# Shaping a minibinder against a glutaredoxin domain

The starting design is a 77-residue minibinder that rests its third strand and its helix against a glutaredoxin domain-containing protein from Bacillaceae.

Target sequence: MKPILYTIDGCVECFQVRRHLLTANIEFREKNLLKDRKSATEVFTLVGEVIAPVFVDGEKIVKGLDICHL

Starting design: GRSVEVIDVDVEVEEEDGKYYYRLKYIIEVEKDGETYILTFWISVEKDEELSEKELERLIESYQRDFVDIAKTIVGF

Backbone model:
């Protein structure tokens, strides 16, 4: 099952993280919180607030620019 | 009954190398069926120039509308 990257349109950190994951050849599905409102519920359930970016790979959850260390 | 209220909006601005970074934090209170939910939303936006007061107000209002709709979705309006 592919990892999921949760994003919000216009988010500067999301742009940076997406570029990192693509450069590192890490495959992922992207869920846009503004276009898919159920994805916002998923993020809220996982981390307790509505934020982006959030990267989920199985039980591994990484928030914000820490995703650039993957 | 149902209600949704934006009870706080915090804006932080940081300037770095000619770029302006606006960090917006929204606290939205949702009441539904006697239950109260407090939801926190964050977004950081980069701009090439400092926003005017009107431009900043428009940016805040744009994300506020989206986040209010998301708050309703999370609570199940």
């Amino acid at each position: 099952m592919k990892p999921i990257l949760y994003t919000i349109d216009g988010c500067v950190e999301c742009f940076q993280v997406r570029r990192h994951l693509l450069t590192a050849n890490i495959e992922f599905r992207e869920k846009n919180l503004l276009k898919d409102r159920k994805s916002a519920t998923e993020v809220f359930t996982l981390v307790g607030e509505v934020i982006a970016p959030v990267f989920v790979d199985g039980e591994k959850i990484v928030k914000g620019l820490d995703i650039c260390h993957l | 009954g149902r209600s949704v209220e934006v009870i706080d909006v915090d804006v932080e601005v940081e300037e770095e190398d000619g770029k302006y970074y606006y960090r917006l934090k929204y606290i939205i209170e949702v009441e539904k069926d006697g239950e109260t939910y407090i939801l926190t939303f964050w977004i950081s936006v980069e701009k090439d120039e400092e926003l005017s007061e009107k431009e900043l107000e428009r940016l805040i209002e744009s994300y506020q509308r989206d986040f209010v709709d998301i708050a309703k979705t999370i609570v199940g309006f």

Every structure here is a computed model, and every binding outcome is a prediction drawn from those models, not a measurement.

Along the binder's strand, T40 and W42 form backbone hydrogen bonds with target V50, and S44 does so with target V12. Between them, binder I43 lies against target I8 and C11. On the helix, F67 meets target I8, Y63 hydrogen-bonds to the backbone of target D9, and D66 and D69 form salt bridges with target R37. Binder I70, T73 and I74 cover the target helix carrying R37, A40, T41 and F44.

Each round alters the best design so far, called the template. All changes are in the binder.

## 1. K25->R and T73->V

With K25->R and T73->V, the modelled interface improves. Position 25, on the second strand, has no lasting target contact with either side chain. Valine keeps threonine's contact with target R37, and its methyl group may suit the arginine's hydrocarbon stem better than a hydroxyl. Neither change is isolated, and both enter the template.

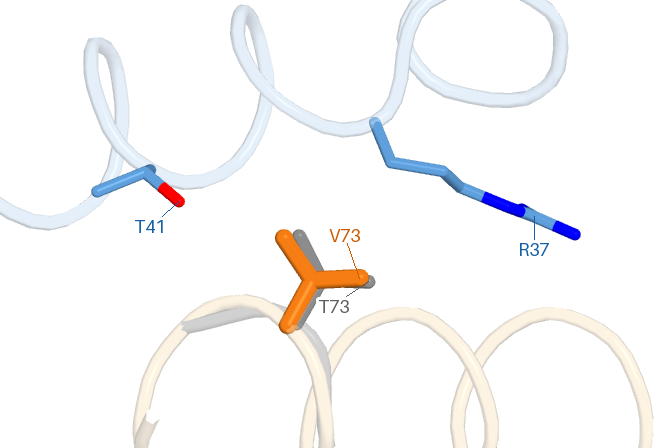
T73->V beside target R37 and T41, with the old side chain gray, the new one orange and target residues blue. In every panel, a dashed line is a polar contact in that particular model; some don't hold up in repeat predictions, and the text doesn't count them.

## 2. W42->R and D66->E

The pair W42->R and D66->E is predicted to be advantageous. Arginine turns a hydrogen bond with target E49 into a salt bridge while retaining the contacts with target V50 and I51. Glutamate, like aspartate, touches target L34 and pairs with target R37, and binder T40 now leans on target E49. Better charge pairing is a possible explanation. Both changes carry forward.

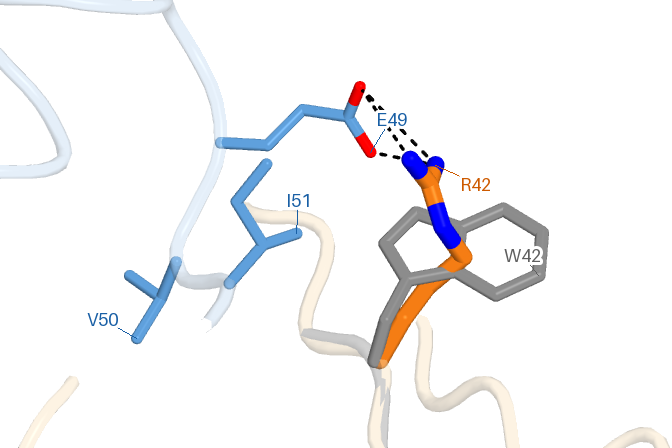
W42->R beside target E49, V50 and I51.

## 3. L39->I

L39->I is predicted to stabilize the complex. Both isomers rest against target F44, so the contacts do not explain the gain, although beta-branched isoleucine generally suits a strand. It joins the template.

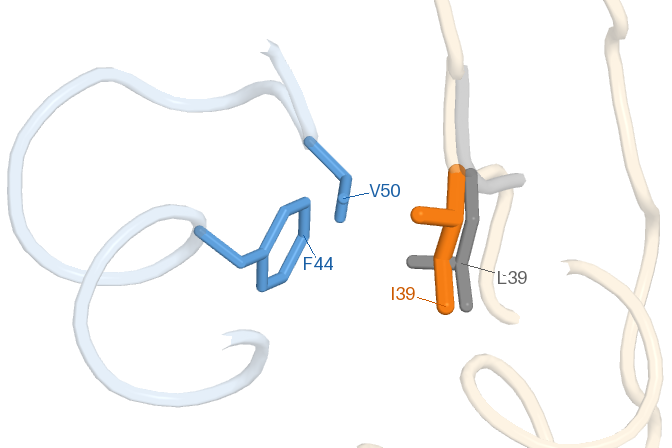
L39->I near target F44 and V50.

## 4. I70->F and V73->L

Together, I70->F and V73->L are predicted to be severely damaging. In the template, both helix positions touch target R37, and I70 also reaches target A40. The variant cannot be placed reliably on the target, perhaps because larger side chains crowd the meeting helices. The template stands.

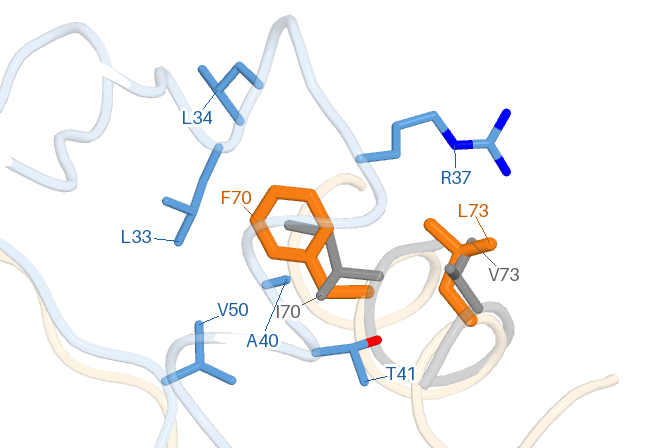
I70->F and V73->L with target L33, L34, R37, A40, T41 and V50.

## 5. I43->W and E66->Y

After I43->W and E66->Y, the modelled interface deteriorates sharply. Tryptophan keeps target I8 but loses C11, while tyrosine touches target L34 and R37 without the salt bridge. New packing by binder Y63 and F67 does not compensate. Excess bulk, lost charge or both may be responsible, and neither change is kept.

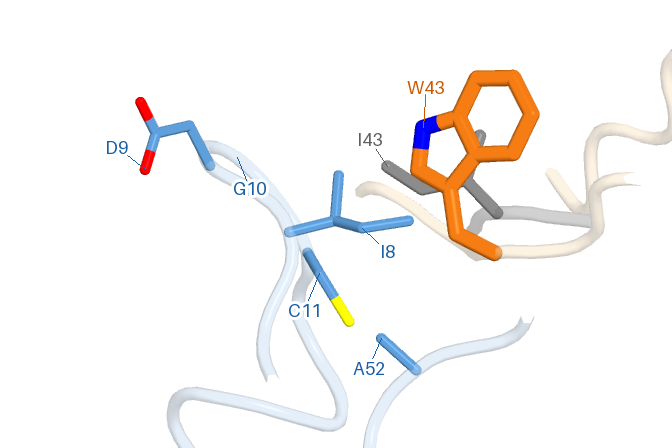
I43->W near target I8, D9, G10 and C11.

## 6. R42->Y and E46->W

R42->Y with E46->W is predicted to destabilize the complex. Tyrosine preserves the backbone bond to target V50 and touches target E49 and I51, but cannot form a salt bridge. Tryptophan sits against target V12, as glutamate does. Either ring could be an awkward fit along the strand, and both are dropped.

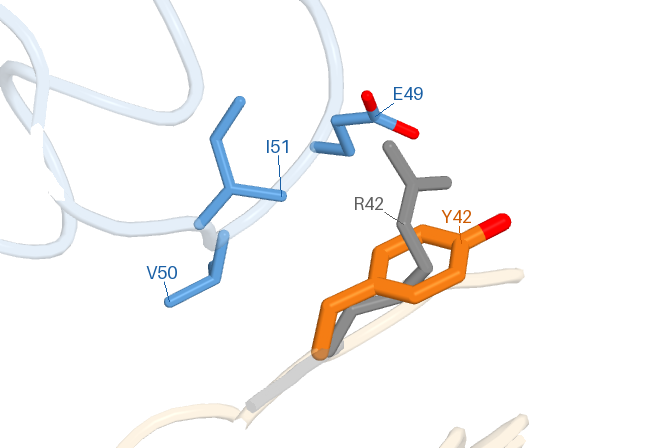
R42->Y beside target E49, V50 and I51.

## 7. R42->K and Y63->H

Combining R42->K and Y63->H is predicted to be highly damaging. Lysine reproduces arginine's contacts, including the salt bridge with target E49. The shorter histidine loses tyrosine's hydrogen bond to the target D9 backbone and finds no stable replacement. Suspicion therefore falls on position 63, though a paired change cannot prove it. The template is retained.

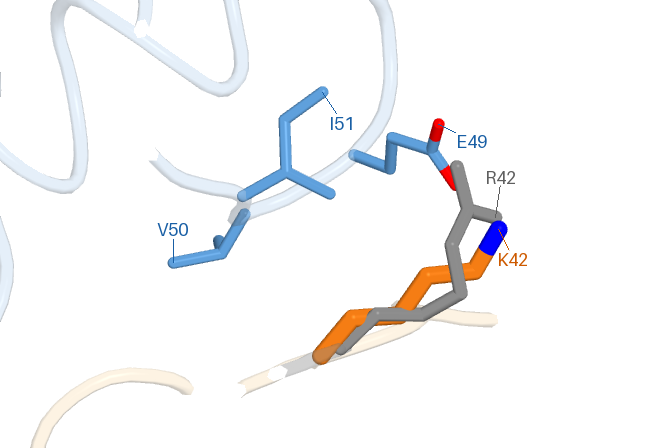
R42->K beside target E49, V50 and I51.

## 8. I43->M

I43->M is predicted to be tolerated, with no clear gain. Methionine covers target I8 and C11 just as isoleucine does, suggesting that this patch accepts another nonpolar side chain of similar volume. Isoleucine stays.

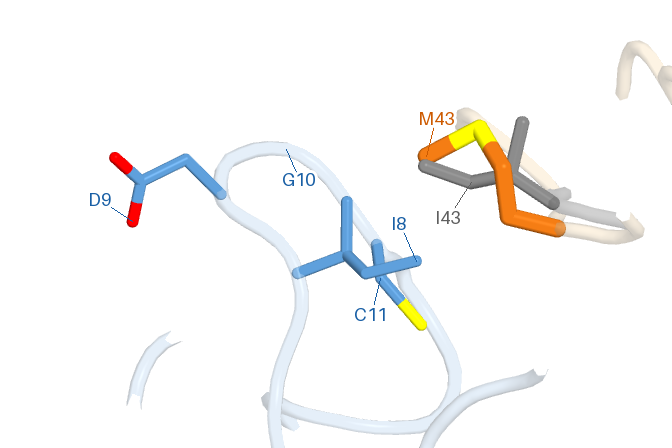
I43->M near target I8, D9, G10 and C11.

## 9. F67->H and I70->F

F67->H and I70->F are predicted to destabilize the complex greatly. The original residues lie against target I8, R37 and A40, whereas the variant has no dependable docked arrangement. Histidine adds polarity to a nonpolar contact, and phenylalanine adds bulk. I70->F also features in round 4, which makes it suspect without isolating it. Neither change is adopted.

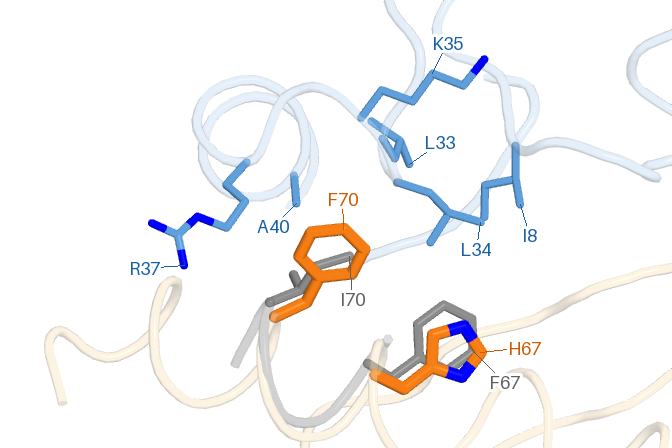
F67->H and I70->F with target I8, L33, L34, K35, R37 and A40.

## 10. I43->Q

With I43->Q, the modelled interface deteriorates. Glutamine still touches target C11 and gains a hydrogen bond to the target D9 backbone, but gives up target I8. The new bond apparently does not repay the lost hydrophobic packing and the cost of taking an amide out of water. The template keeps isoleucine.

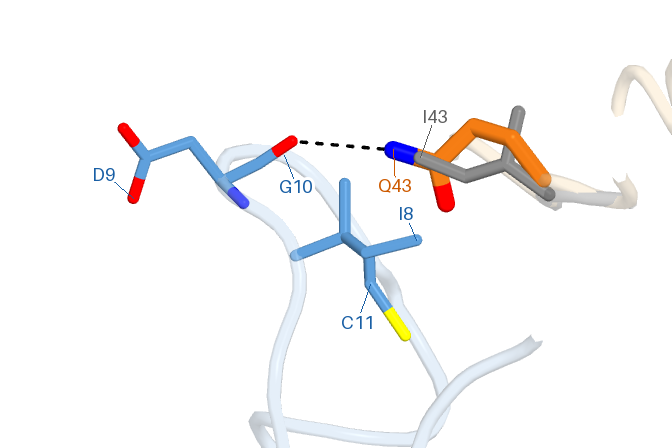
I43->Q near target I8, D9, G10 and C11.

## 11. T40->H

T40->H leaves the modelled interface about as good as before. The hydrogen bond to target V50 survives, and because it joins backbone atoms, it probably depends little on the side chain. Threonine remains.

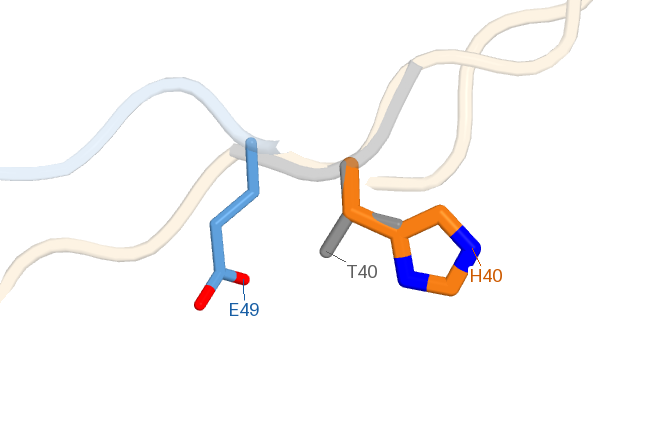
T40->H beside target E49.

## 12. R42->M and D69->Q

R42->M and D69->Q are predicted to be tolerated, with little net effect. Methionine loses the salt bridge to target E49 but holds the contacts with target V50 and I51. Glutamine trades the salt bridge with target R37 for packing, and binder V73 picks up target K38. These charge pairs thus seem dispensable, so a lost bridge alone is unlikely to explain round 6. The template is unchanged.

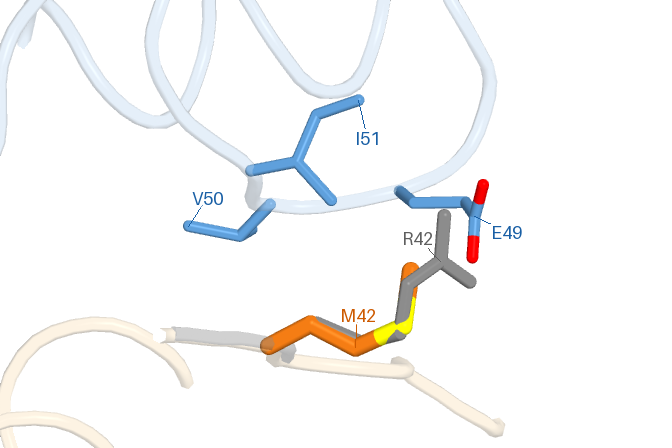
R42->M beside target E49, V50 and I51.

## 13. I43->D

I43->D is predicted to be severely damaging. Where isoleucine nestles against target I8 and C11, aspartate leaves the binder without a trustworthy placement. The likely cause is a short, charged side chain facing a nonpolar patch, a harsher mismatch than glutamine. The change is discarded.

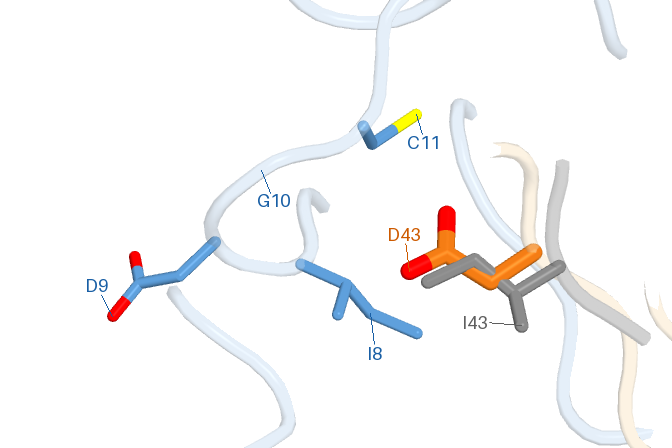
I43->D near target I8, D9, G10 and C11.

## 14. F41->A and E46->M

Following F41->A and E46->M, the modelled interface improves. Alanine still touches target V50, which binder F67 and I70 now reach as well. Removing the ring may let the helix settle closer. Methionine keeps the contact with target V12 and offers it a more hydrophobic partner than glutamate. The credit cannot be divided, and both changes enter the template.

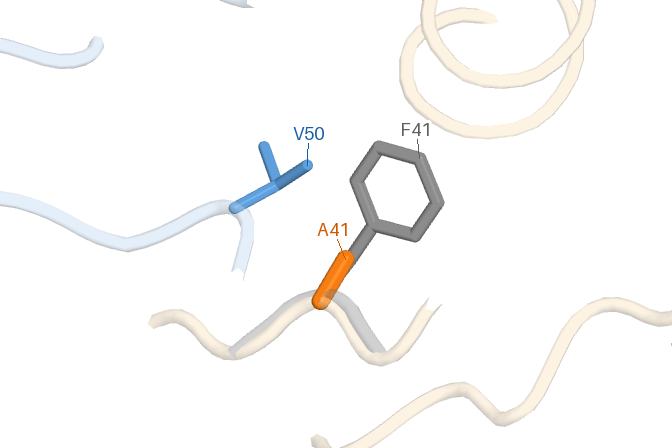
F41->A beside target V50.

## 15. E57->R and R58->E

The charge swap E57->R and R58->E is predicted to be neutral. Neither helix position engages the target consistently, before or after, which probably explains the indifference. The swap is not kept.

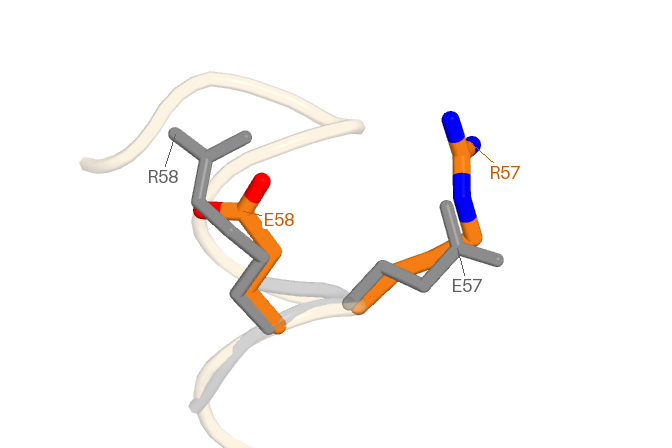
E57->R and R58->E, with no target residue near enough to draw.

## 16. S44->T and D69->E

With S44->T and D69->E, the predicted stability of the complex hardly shifts. Threonine keeps the backbone bond to target V12 and adds packing there. Glutamate touches target R37 without aspartate's salt bridge, while binder I70 and I74 gain target L33 and A40, respectively. Extra contacts need not make a better design, and the template stands.

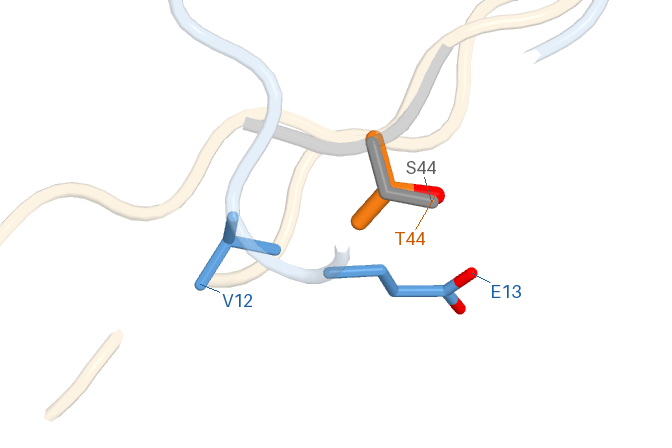
S44->T beside target V12 and E13.

## 17. Y63->H and F67->L

Y63->H plus F67->L is predicted to destabilize the complex severely. In the template, tyrosine bonds to the target D9 backbone and phenylalanine spans target I8 and V50. The variant yields no reliable binding geometry, possibly because the smaller side chains fall short of those partners. This echoes round 7, though Y63->H is never tested alone. Both changes are rejected.

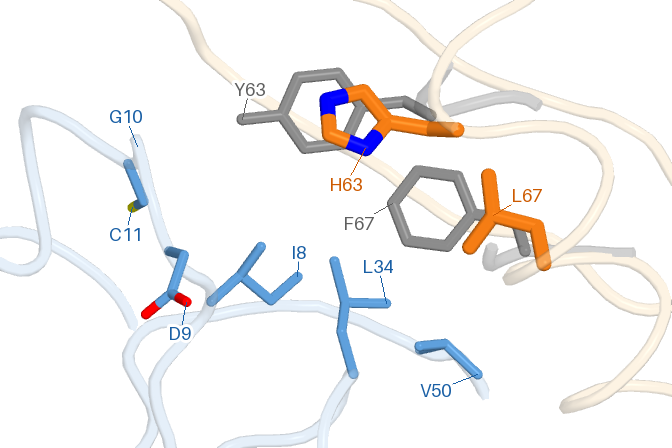
Y63->H and F67->L with target I8, D9, G10, C11, L34 and V50.

## The final design and what the target wants

The best design overall is the template from round 14, predicted to bind far better than the start. It carries K25->R, L39->I, F41->A, W42->R, E46->M, D66->E and T73->V.

Final sequence: GRSVEVIDVDVEVEEEDGKYYYRLRYIIEVEKDGETYIITARISVMKDEELSEKELERLIESYQREFVDIAKVIVGF

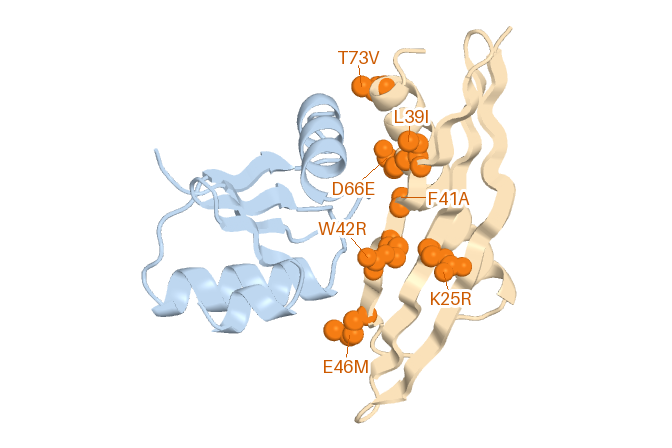
The whole final complex, with the target pale blue, the binder pale orange and side chains that differ from the start as orange spheres.

The predictions favor a binder strand whose backbone bonds to target V50 and V12 through positions 40, 42 and 44. The clearest side-chain preference is a medium-sized hydrophobic residue at binder position 43, against target I8 and C11: isoleucine or methionine serves, while polarity and especially negative charge are best avoided. Isoleucine is preferred to leucine at 39, against target F44. Paired changes support alanine at 41, methionine at 46 and arginine at 42, where methionine also appears acceptable.

On the binder helix, the predictions favor keeping Y63 at the target D9 backbone, F67 against target I8 and V50, an acidic residue at 66 near target R37, and compact hydrophobic residues at 70, 73 and 74 along the target helix. They caution against shrinking the aromatics at 63 and 67, enlarging 70 and 73, or adding rings at 43, 46 and 66, though these warnings all rest on changes made in pairs.